Refining a nanobody against an antibiotic biosynthesis monooxygenase

The target is an antibiotic biosynthesis monooxygenase from Spirosomataceae. The site on it combines a helical surface with a neighboring strand and the loop that leads into that strand.

The target sequence, which may be one domain of the protein: MITLIATITAKKDAVEAVKAALLNLVKHTIEEPGNIQYVLHQEIENPNIFRFYEQFKDQAAFEYHGQQPYIKAMASNAHLMEKPTVLTFLDLV

The starting nanobody: QVQLVESGGGLVQAGGSLRLSCAASGRTSIIKATGWFRQAPGKEREFVAAILRVGSIKYYADSVKGRFTISRDNAKNTVYLQMNSLKPEDTAVYYCAAAEENVWWNELEAAADYWGQGTQVTVSS

The predicted pose of the binder on its target:
Amino acid sequence: MITLIATITAKKDAVEAVKAALLNLVKHTIEEPGNIQYVLHQEIENPNIFRFYEQFKDQAAFEYHGQQPYIKAMASNAHLMEKPTVLTFLDLV
Amino acid sequence: QVQLVESGGGLVQAGGSLRLSCAASGRTSIIKATGWFRQAPGKEREFVAAILRVGSIKYYADSVKGRFTISRDNAKNTVYLQMNSLKPEDTAVYYCAAAEENVWWNELEAAADYWGQGTQVTVSS
């Protein structure tokens, strides 16, 4: 099982556009056979910061996710972001 | 902090193989993602392949998938790009890049903290 937090930092004038794009990712990702969870959160104090809690069945499922058209299409939103998406992989303790 | 040195480039006939090496030195434990990029004359630099330290998760550009294999040797702090079934279109300077964060493959170029000097690959017809 692959578990991670993905952190997205939108430019402050692009928060609503980024939110809409990220909700579109939720819509498609939850249909992937290997996705277990894909839950979008927005920080309360820093609403330009979004966090996904993500789980995939295995490494192959996560690699499959990264190759999907809707993931590739997010490259067109790079101008709306303050920095690249940071992936933080987690182990259950 | 970190230096990256590419090697293994050269001249090869179409259909041939080469293996590129990206040797890392310095504080190599801070590297979380490593990738290969290439630039042909008059073209924009493009993504080729990437490997994350976590789980050795791998990504490939569509143009090289099935022909190229990225791998890592932790003991040598070296990332390899095995290039098989080479085509004249693969002719480029190949660059190794590394980031201190795990990022998506399509964001690695912008996120990379370290770059090598490049190694020339020339594929003759």

Residues are numbered sequentially along each chain, not by an antibody scheme. However reasonable they look, the structures and binding effects described here are computed, and none has been measured.

At the start, the nanobody's CDR2 lies against target Gln59, Phe62, Glu63, Gly66 and Phe89. CDR3 follows the target from Pro84 to Phe89 and reaches onto the helical surface, while framework Asp62 forms a salt bridge with target Lys72. Each mutant carries one swap and is compared with the parent, meaning the best design so far.

L52Y, in CDR2, comes out level with the parent in the prediction. Leu52 rests against target Phe89, whereas the tyrosine only grazes target Leu87. Elsewhere, binder Tyr59 and Tyr60 gain hydrogen bonds to target Phe62 and Gln67, and binder Val103 meets target Pro84. These gains may offset the loss, and the parent is unchanged.

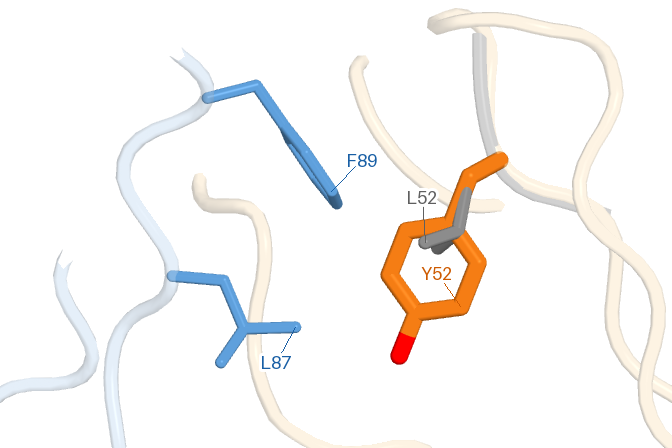
L52Y with target Leu87 and Phe89, showing the old side chain in gray, the new one in orange and the target's residues in blue. Each close-up shows one of several predicted models, with close polar atoms joined by dashes; some don't hold up in repeat predictions, and the text doesn't count them.

E107K, in CDR3, is predicted to bind far worse. Glu107 lies against target Pro84 and Thr85 and hydrogen-bonds to both the backbone and the side chain of that threonine. The mutant cannot be placed reliably, so its contacts are unknown. A likely cause is that lysine's positive tip cannot accept hydrogen bonds as glutamate does. Glu107 stays.

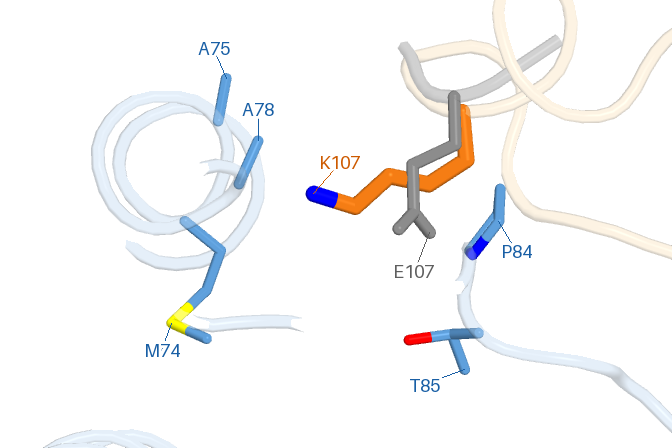
E107K with target Met74, Ala75, Ala78, Pro84 and Thr85.

Y59R, in CDR2, comes out behind in the prediction and is dropped. Tyr59 covers target Gly66, where the lack of a side chain leaves room for a flat ring. Arginine leans on target Gln67 instead and brings its positive charge near target Lys72, while binder Trp105 loses its hydrogen bond to the Gly66 backbone. Both the repulsion and the lost bond may contribute.

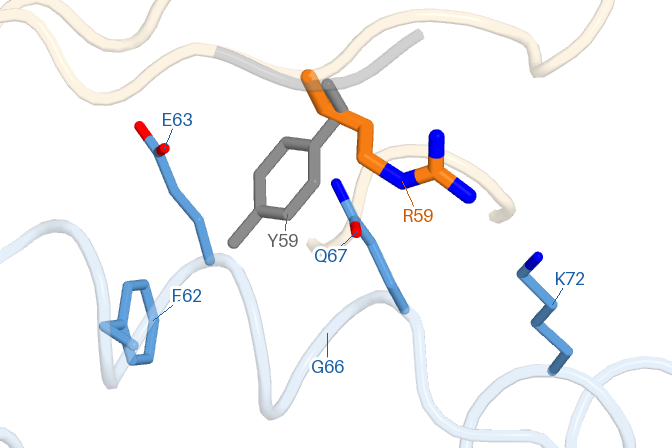
Y59R with target Phe62, Glu63, Gly66, Gln67 and Lys72.

E107Q, back in CDR3, is predicted to bind about as well as the parent. Glutamine still sits against target Pro84 and Thr85 and keeps the bond to the threonine's backbone, though not to its side chain. This suggests that accepting the backbone hydrogen bond matters more than carrying a negative charge. With no gain, the parent keeps glutamate.

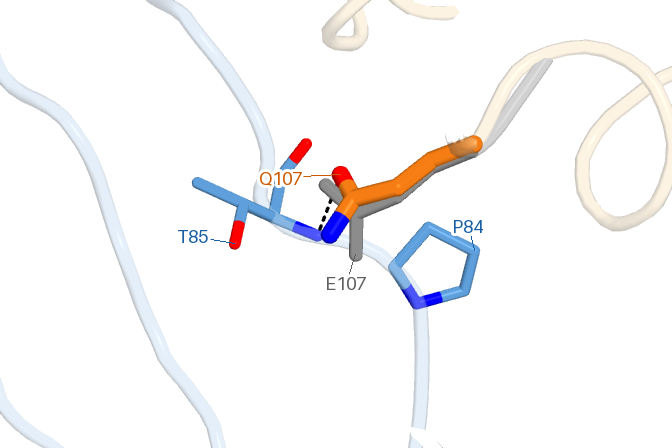
E107Q beside target Pro84 and Thr85.

N102Y, in CDR3, is favored by the calculation and becomes the parent. Both residues make a backbone-to-backbone hydrogen bond with target Leu87 and nestle against Leu87 and Phe89. Since the partners are the same, the gain presumably lies in how well they are covered: a broad aromatic ring suits these hydrophobic side chains better than a small polar amide.

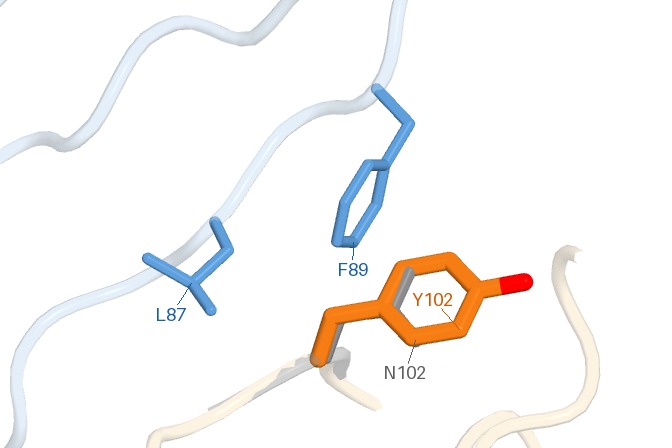
N102Y beside target Leu87 and Phe89.

E101T, one position earlier, makes no real difference to the prediction. Glutamate and threonine both touch target Val86, so this contact seems to need neither the charge nor the length of the original side chain. Glu101 is retained.

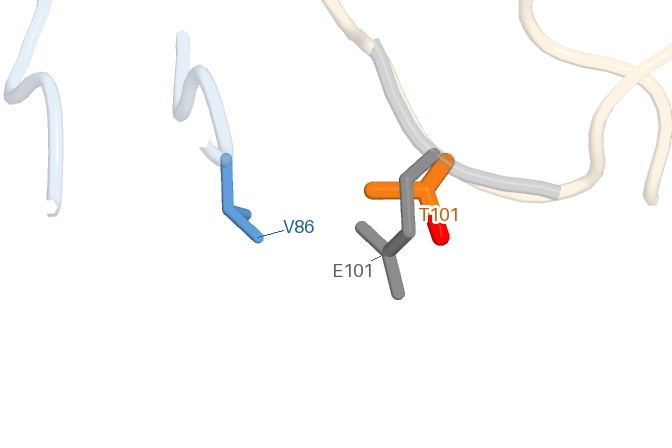
E101T beside target Val86.

N106F, also in CDR3, comes out ahead in the prediction and is carried forward. Asn106 only brushes target Ile71, Lys72 and Ala75, but phenylalanine settles against Ile71, Met74 and Ala75. These form a nonpolar patch on a helix, and the ring probably helps by burying surface that asparagine leaves poorly covered.

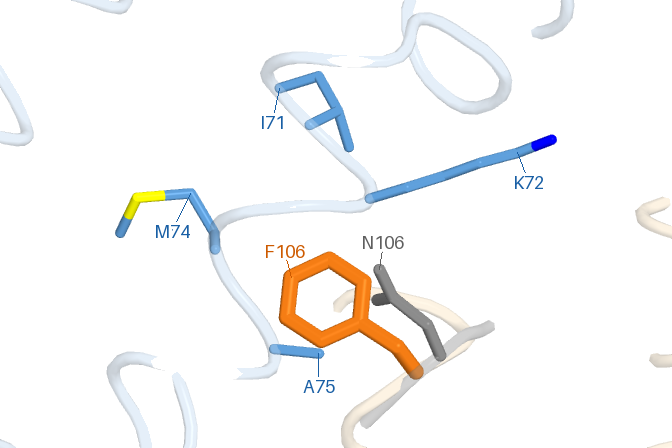
N106F with target Ile71, Lys72, Met74 and Ala75.

With S56D, in CDR2, predicted binding is about the same, and the swap is not kept. Serine and aspartate each hydrogen-bond to target Gln59 through the binder's backbone. A main-chain bond can survive a change of side chain, which may explain the tolerance.

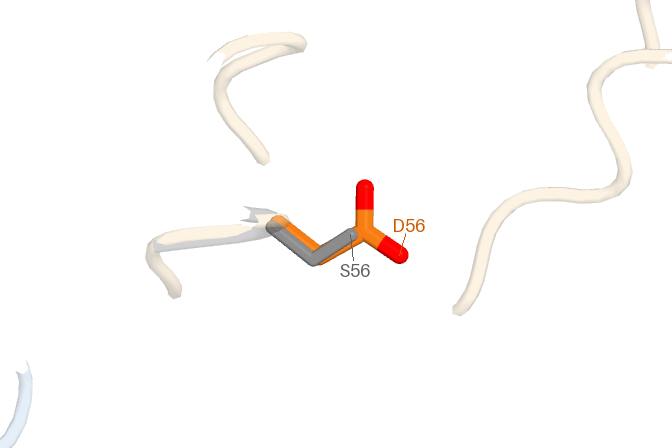
S56D, with no target residue near enough to be drawn.

A111L, in CDR3, is strongly disfavored by the calculation, so Ala111 remains. Alanine and leucine both lie against target Pro84, and the contacts alone do not explain so large a loss. One possibility is that the space fits a methyl group, while a bulkier side chain disturbs the way the loop sits.

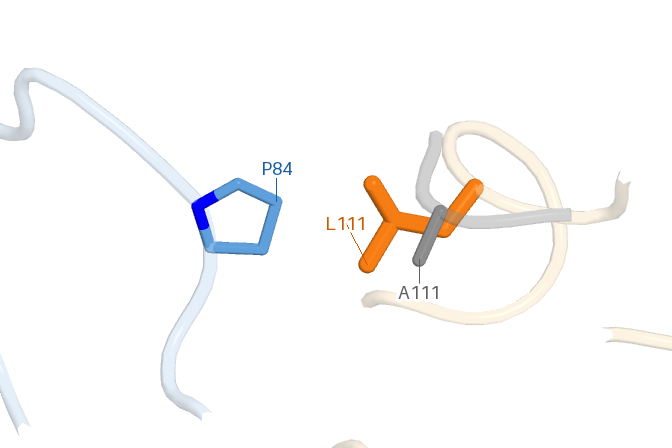
A111L beside target Pro84.

The CDR2 mutant G55D ties with the parent in the prediction. The backbone hydrogen bond to target Gln59 persists, and binder Trp104 picks up a contact with target Leu25 without evident benefit. There appears to be room for a side chain here, but the parent keeps its glycine.

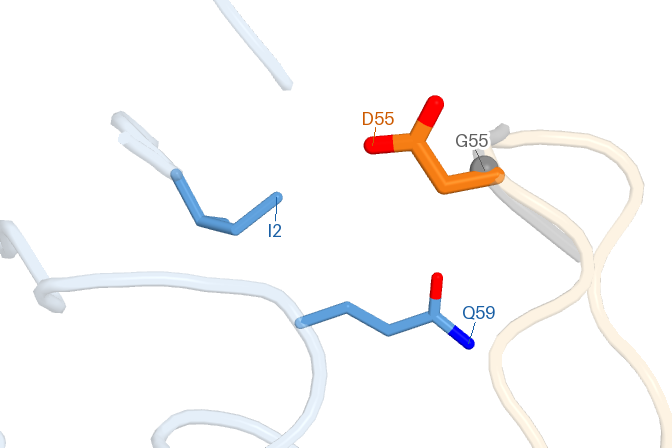
G55D with target Ile2 and Gln59.

V103T, in CDR3, is predicted to bind better. Val103 makes only glancing contact with target Pro84, Thr85 and Leu87, whereas threonine hydrogen-bonds to the Thr85 backbone. Threonine has nearly the shape of valine, with a hydroxyl in place of a methyl, so it plausibly adds the bond without demanding more space. The parent now carries N102Y, N106F and V103T.

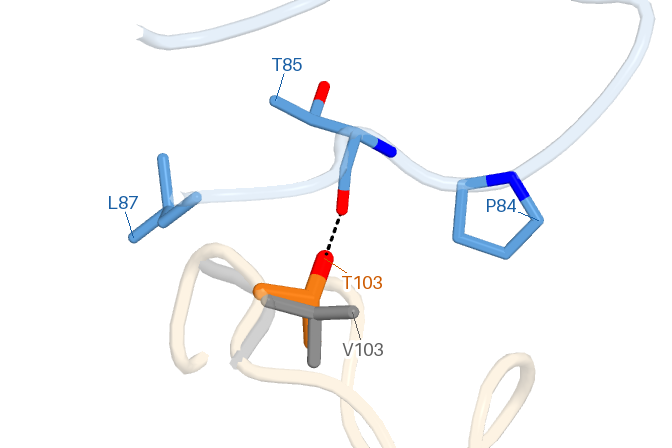
V103T with target Pro84, Thr85 and Leu87.

A111E falls behind this parent in the prediction and is set aside. Glutamate touches target Pro84 just as alanine does, so again the contacts offer no explanation. With both a nonpolar and a charged replacement disfavored at this CDR3 position, their greater size is the likeliest shared cause.

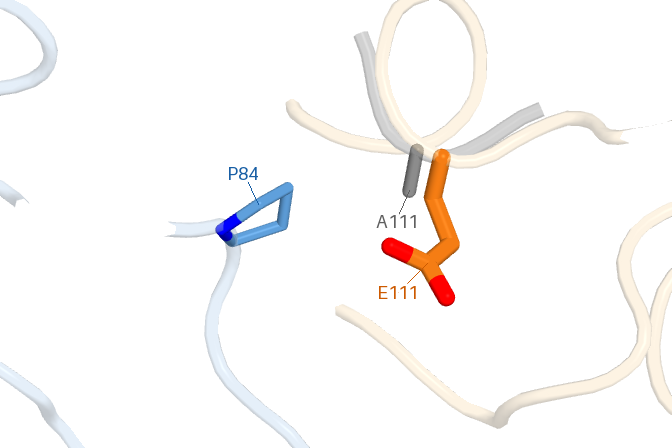
A111E beside target Pro84.

Y102H, in CDR3, is predicted to bind worse. Histidine preserves the backbone hydrogen bond with target Leu87 and still meets Leu87 and Phe89. Its ring is smaller and more polar, however, so the result fits the idea that tyrosine covers this hydrophobic surface better than either histidine or asparagine. Tyr102 stays.

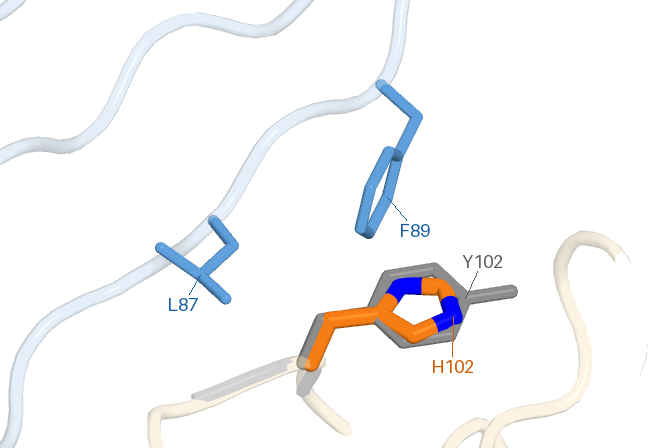
Y102H beside target Leu87 and Phe89.

F106D comes out far behind in the prediction. Phenylalanine fits against target Ile71, Met74 and Ala75, but aspartate scarcely reaches Ile71 and Ala75, and binder Tyr59 also loses a contact with target Glu63. A short, charged side chain probably leaves the nonpolar patch uncovered and is itself costly to shield from water. The parent keeps Phe106.

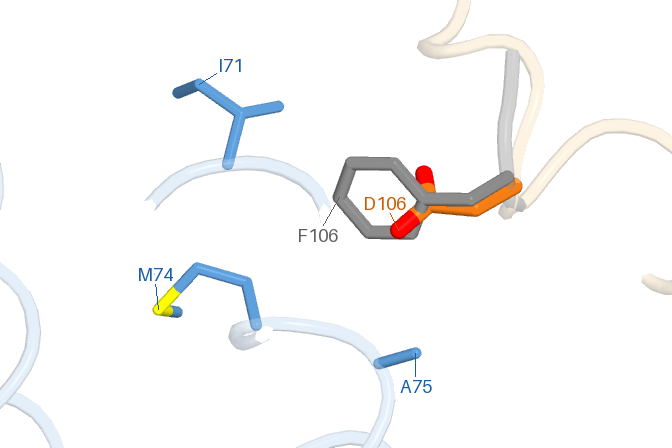
F106D with target Ile71, Met74 and Ala75.

W105M, next door in CDR3, is disfavored by the calculation. Trp105 donates a hydrogen bond to the backbone of target Gly66 and lies along target Lys72. Methionine has neither the ring NH nor the broad face, and it only skims that lysine. A new contact between binder Tyr59 and target Gln67 apparently cannot compensate, and tryptophan is retained.

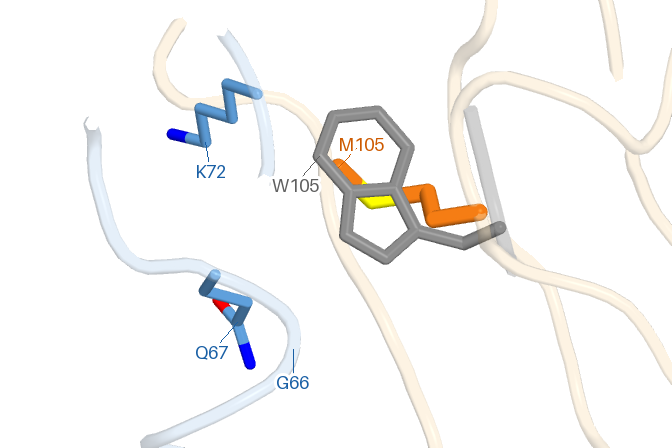
W105M with target Gly66, Gln67 and Lys72.

S56G, in CDR2, leaves the prediction essentially unchanged. In the current parent, Ser56 is only in faint contact with target Gln59 and Glu63, while glycine makes a backbone hydrogen bond to Gln59. Taken with the aspartate mutant, this suggests that the side chain contributes little. Serine stays.

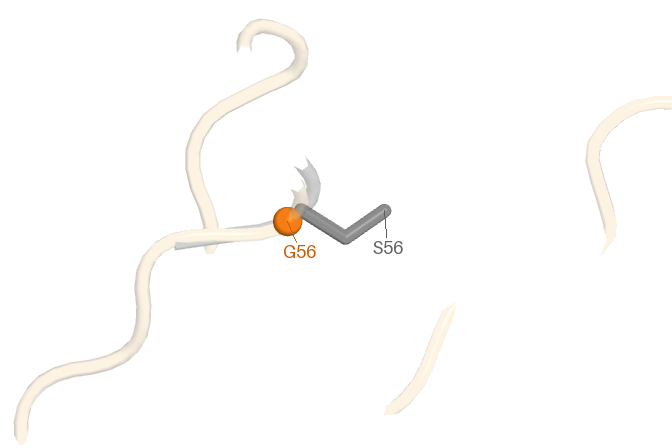
S56G, with no target residue close enough to appear.

G55R is neither favored nor disfavored by the calculation, and it is not adopted. Arginine keeps the backbone bond to target Gln59, reaches target Ile2 and forms a salt bridge with target Asp91. Added contacts need not improve predicted binding, perhaps because ordering a long side chain and stripping water from its charge cost as much as the contacts return.

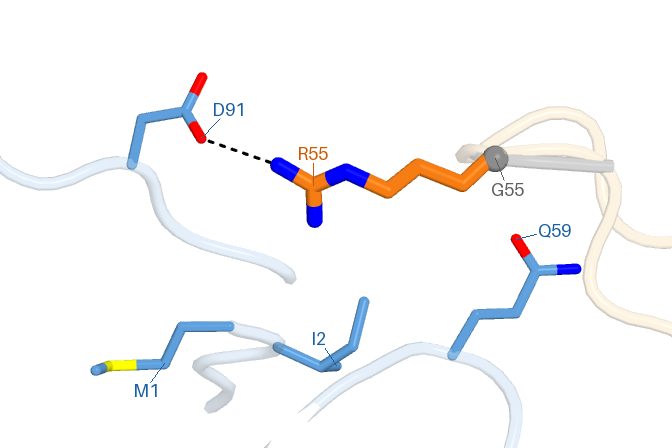
G55R with target Met1, Ile2, Gln59 and Asp91.

I57V, in CDR2, is predicted to bind much like the parent. Valine, shorter by a carbon, holds on to target Gln59, Phe62 and Glu63 but no longer reaches Phe89, and binder Tyr59 loses touch with target Glu63. Those lost contacts seem to count for little. The parent keeps Ile57.

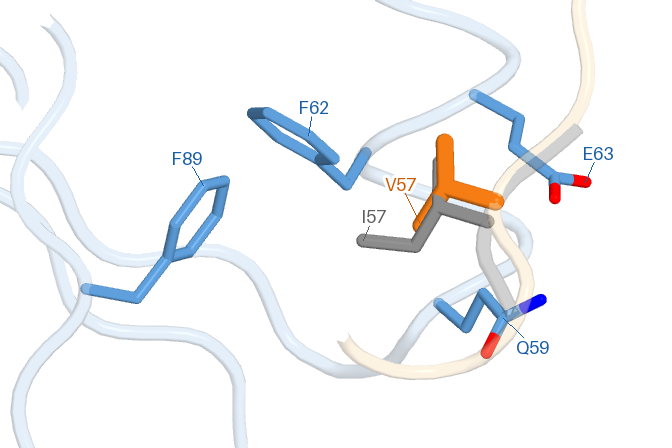
I57V with target Gln59, Phe62, Glu63 and Phe89.

The best design overall combines N102Y, V103T and N106F, all in CDR3. It is predicted to bind far better than the starting nanobody, and its interface is modelled with confidence.

Its sequence: QVQLVESGGGLVQAGGSLRLSCAASGRTSIIKATGWFRQAPGKEREFVAAILRVGSIKYYADSVKGRFTISRDNAKNTVYLQMNSLKPEDTAVYYCAAAEEYTWWFELEAAADYWGQGTQVTVSS

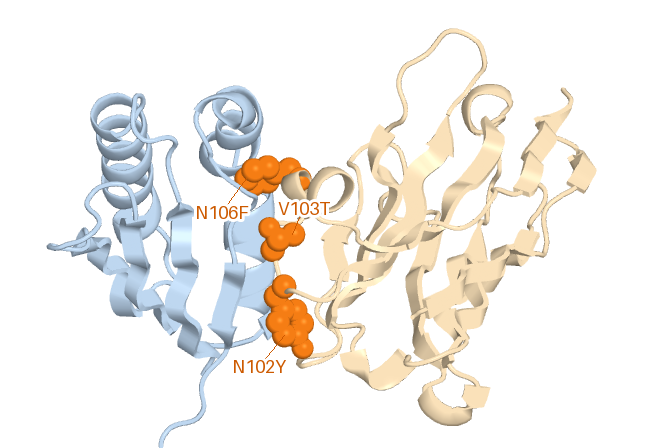
The whole final complex, with the target in pale blue, the binder in pale orange and the side chains that differ from the start as orange spheres.

Against this target, the predictions favor a CDR3 that covers nonpolar patches with rings and meets the target's backbone with hydrogen bonds. For the patches, they favor a large aromatic side chain at binder position 102, over target Leu87 and Phe89, and a hydrophobic ring at 106, over target Ile71, Met74 and Ala75. For the backbone, they favor threonine at 103 and an acceptor such as glutamate or glutamine at 107, both facing target Thr85, along with tryptophan at 105 facing target Gly66. Binder Trp104 lies against target Leu25, Met74, Thr85 and Leu87, though no mutant tests its importance.

Outside CDR3, the calculation prefers tyrosine to arginine at binder position 59 and accepts isoleucine or valine at 57. The swaps tried at 52, 55 and 56 change little, and the framework contacts, from Asp62 to target Lys72 and from Lys65 to target Gln67, are untested. The predictions argue against a positive charge at binder position 59 or 107, smaller polar or charged residues at 102 or 106, methionine at 105, and a bulky replacement for alanine at 111.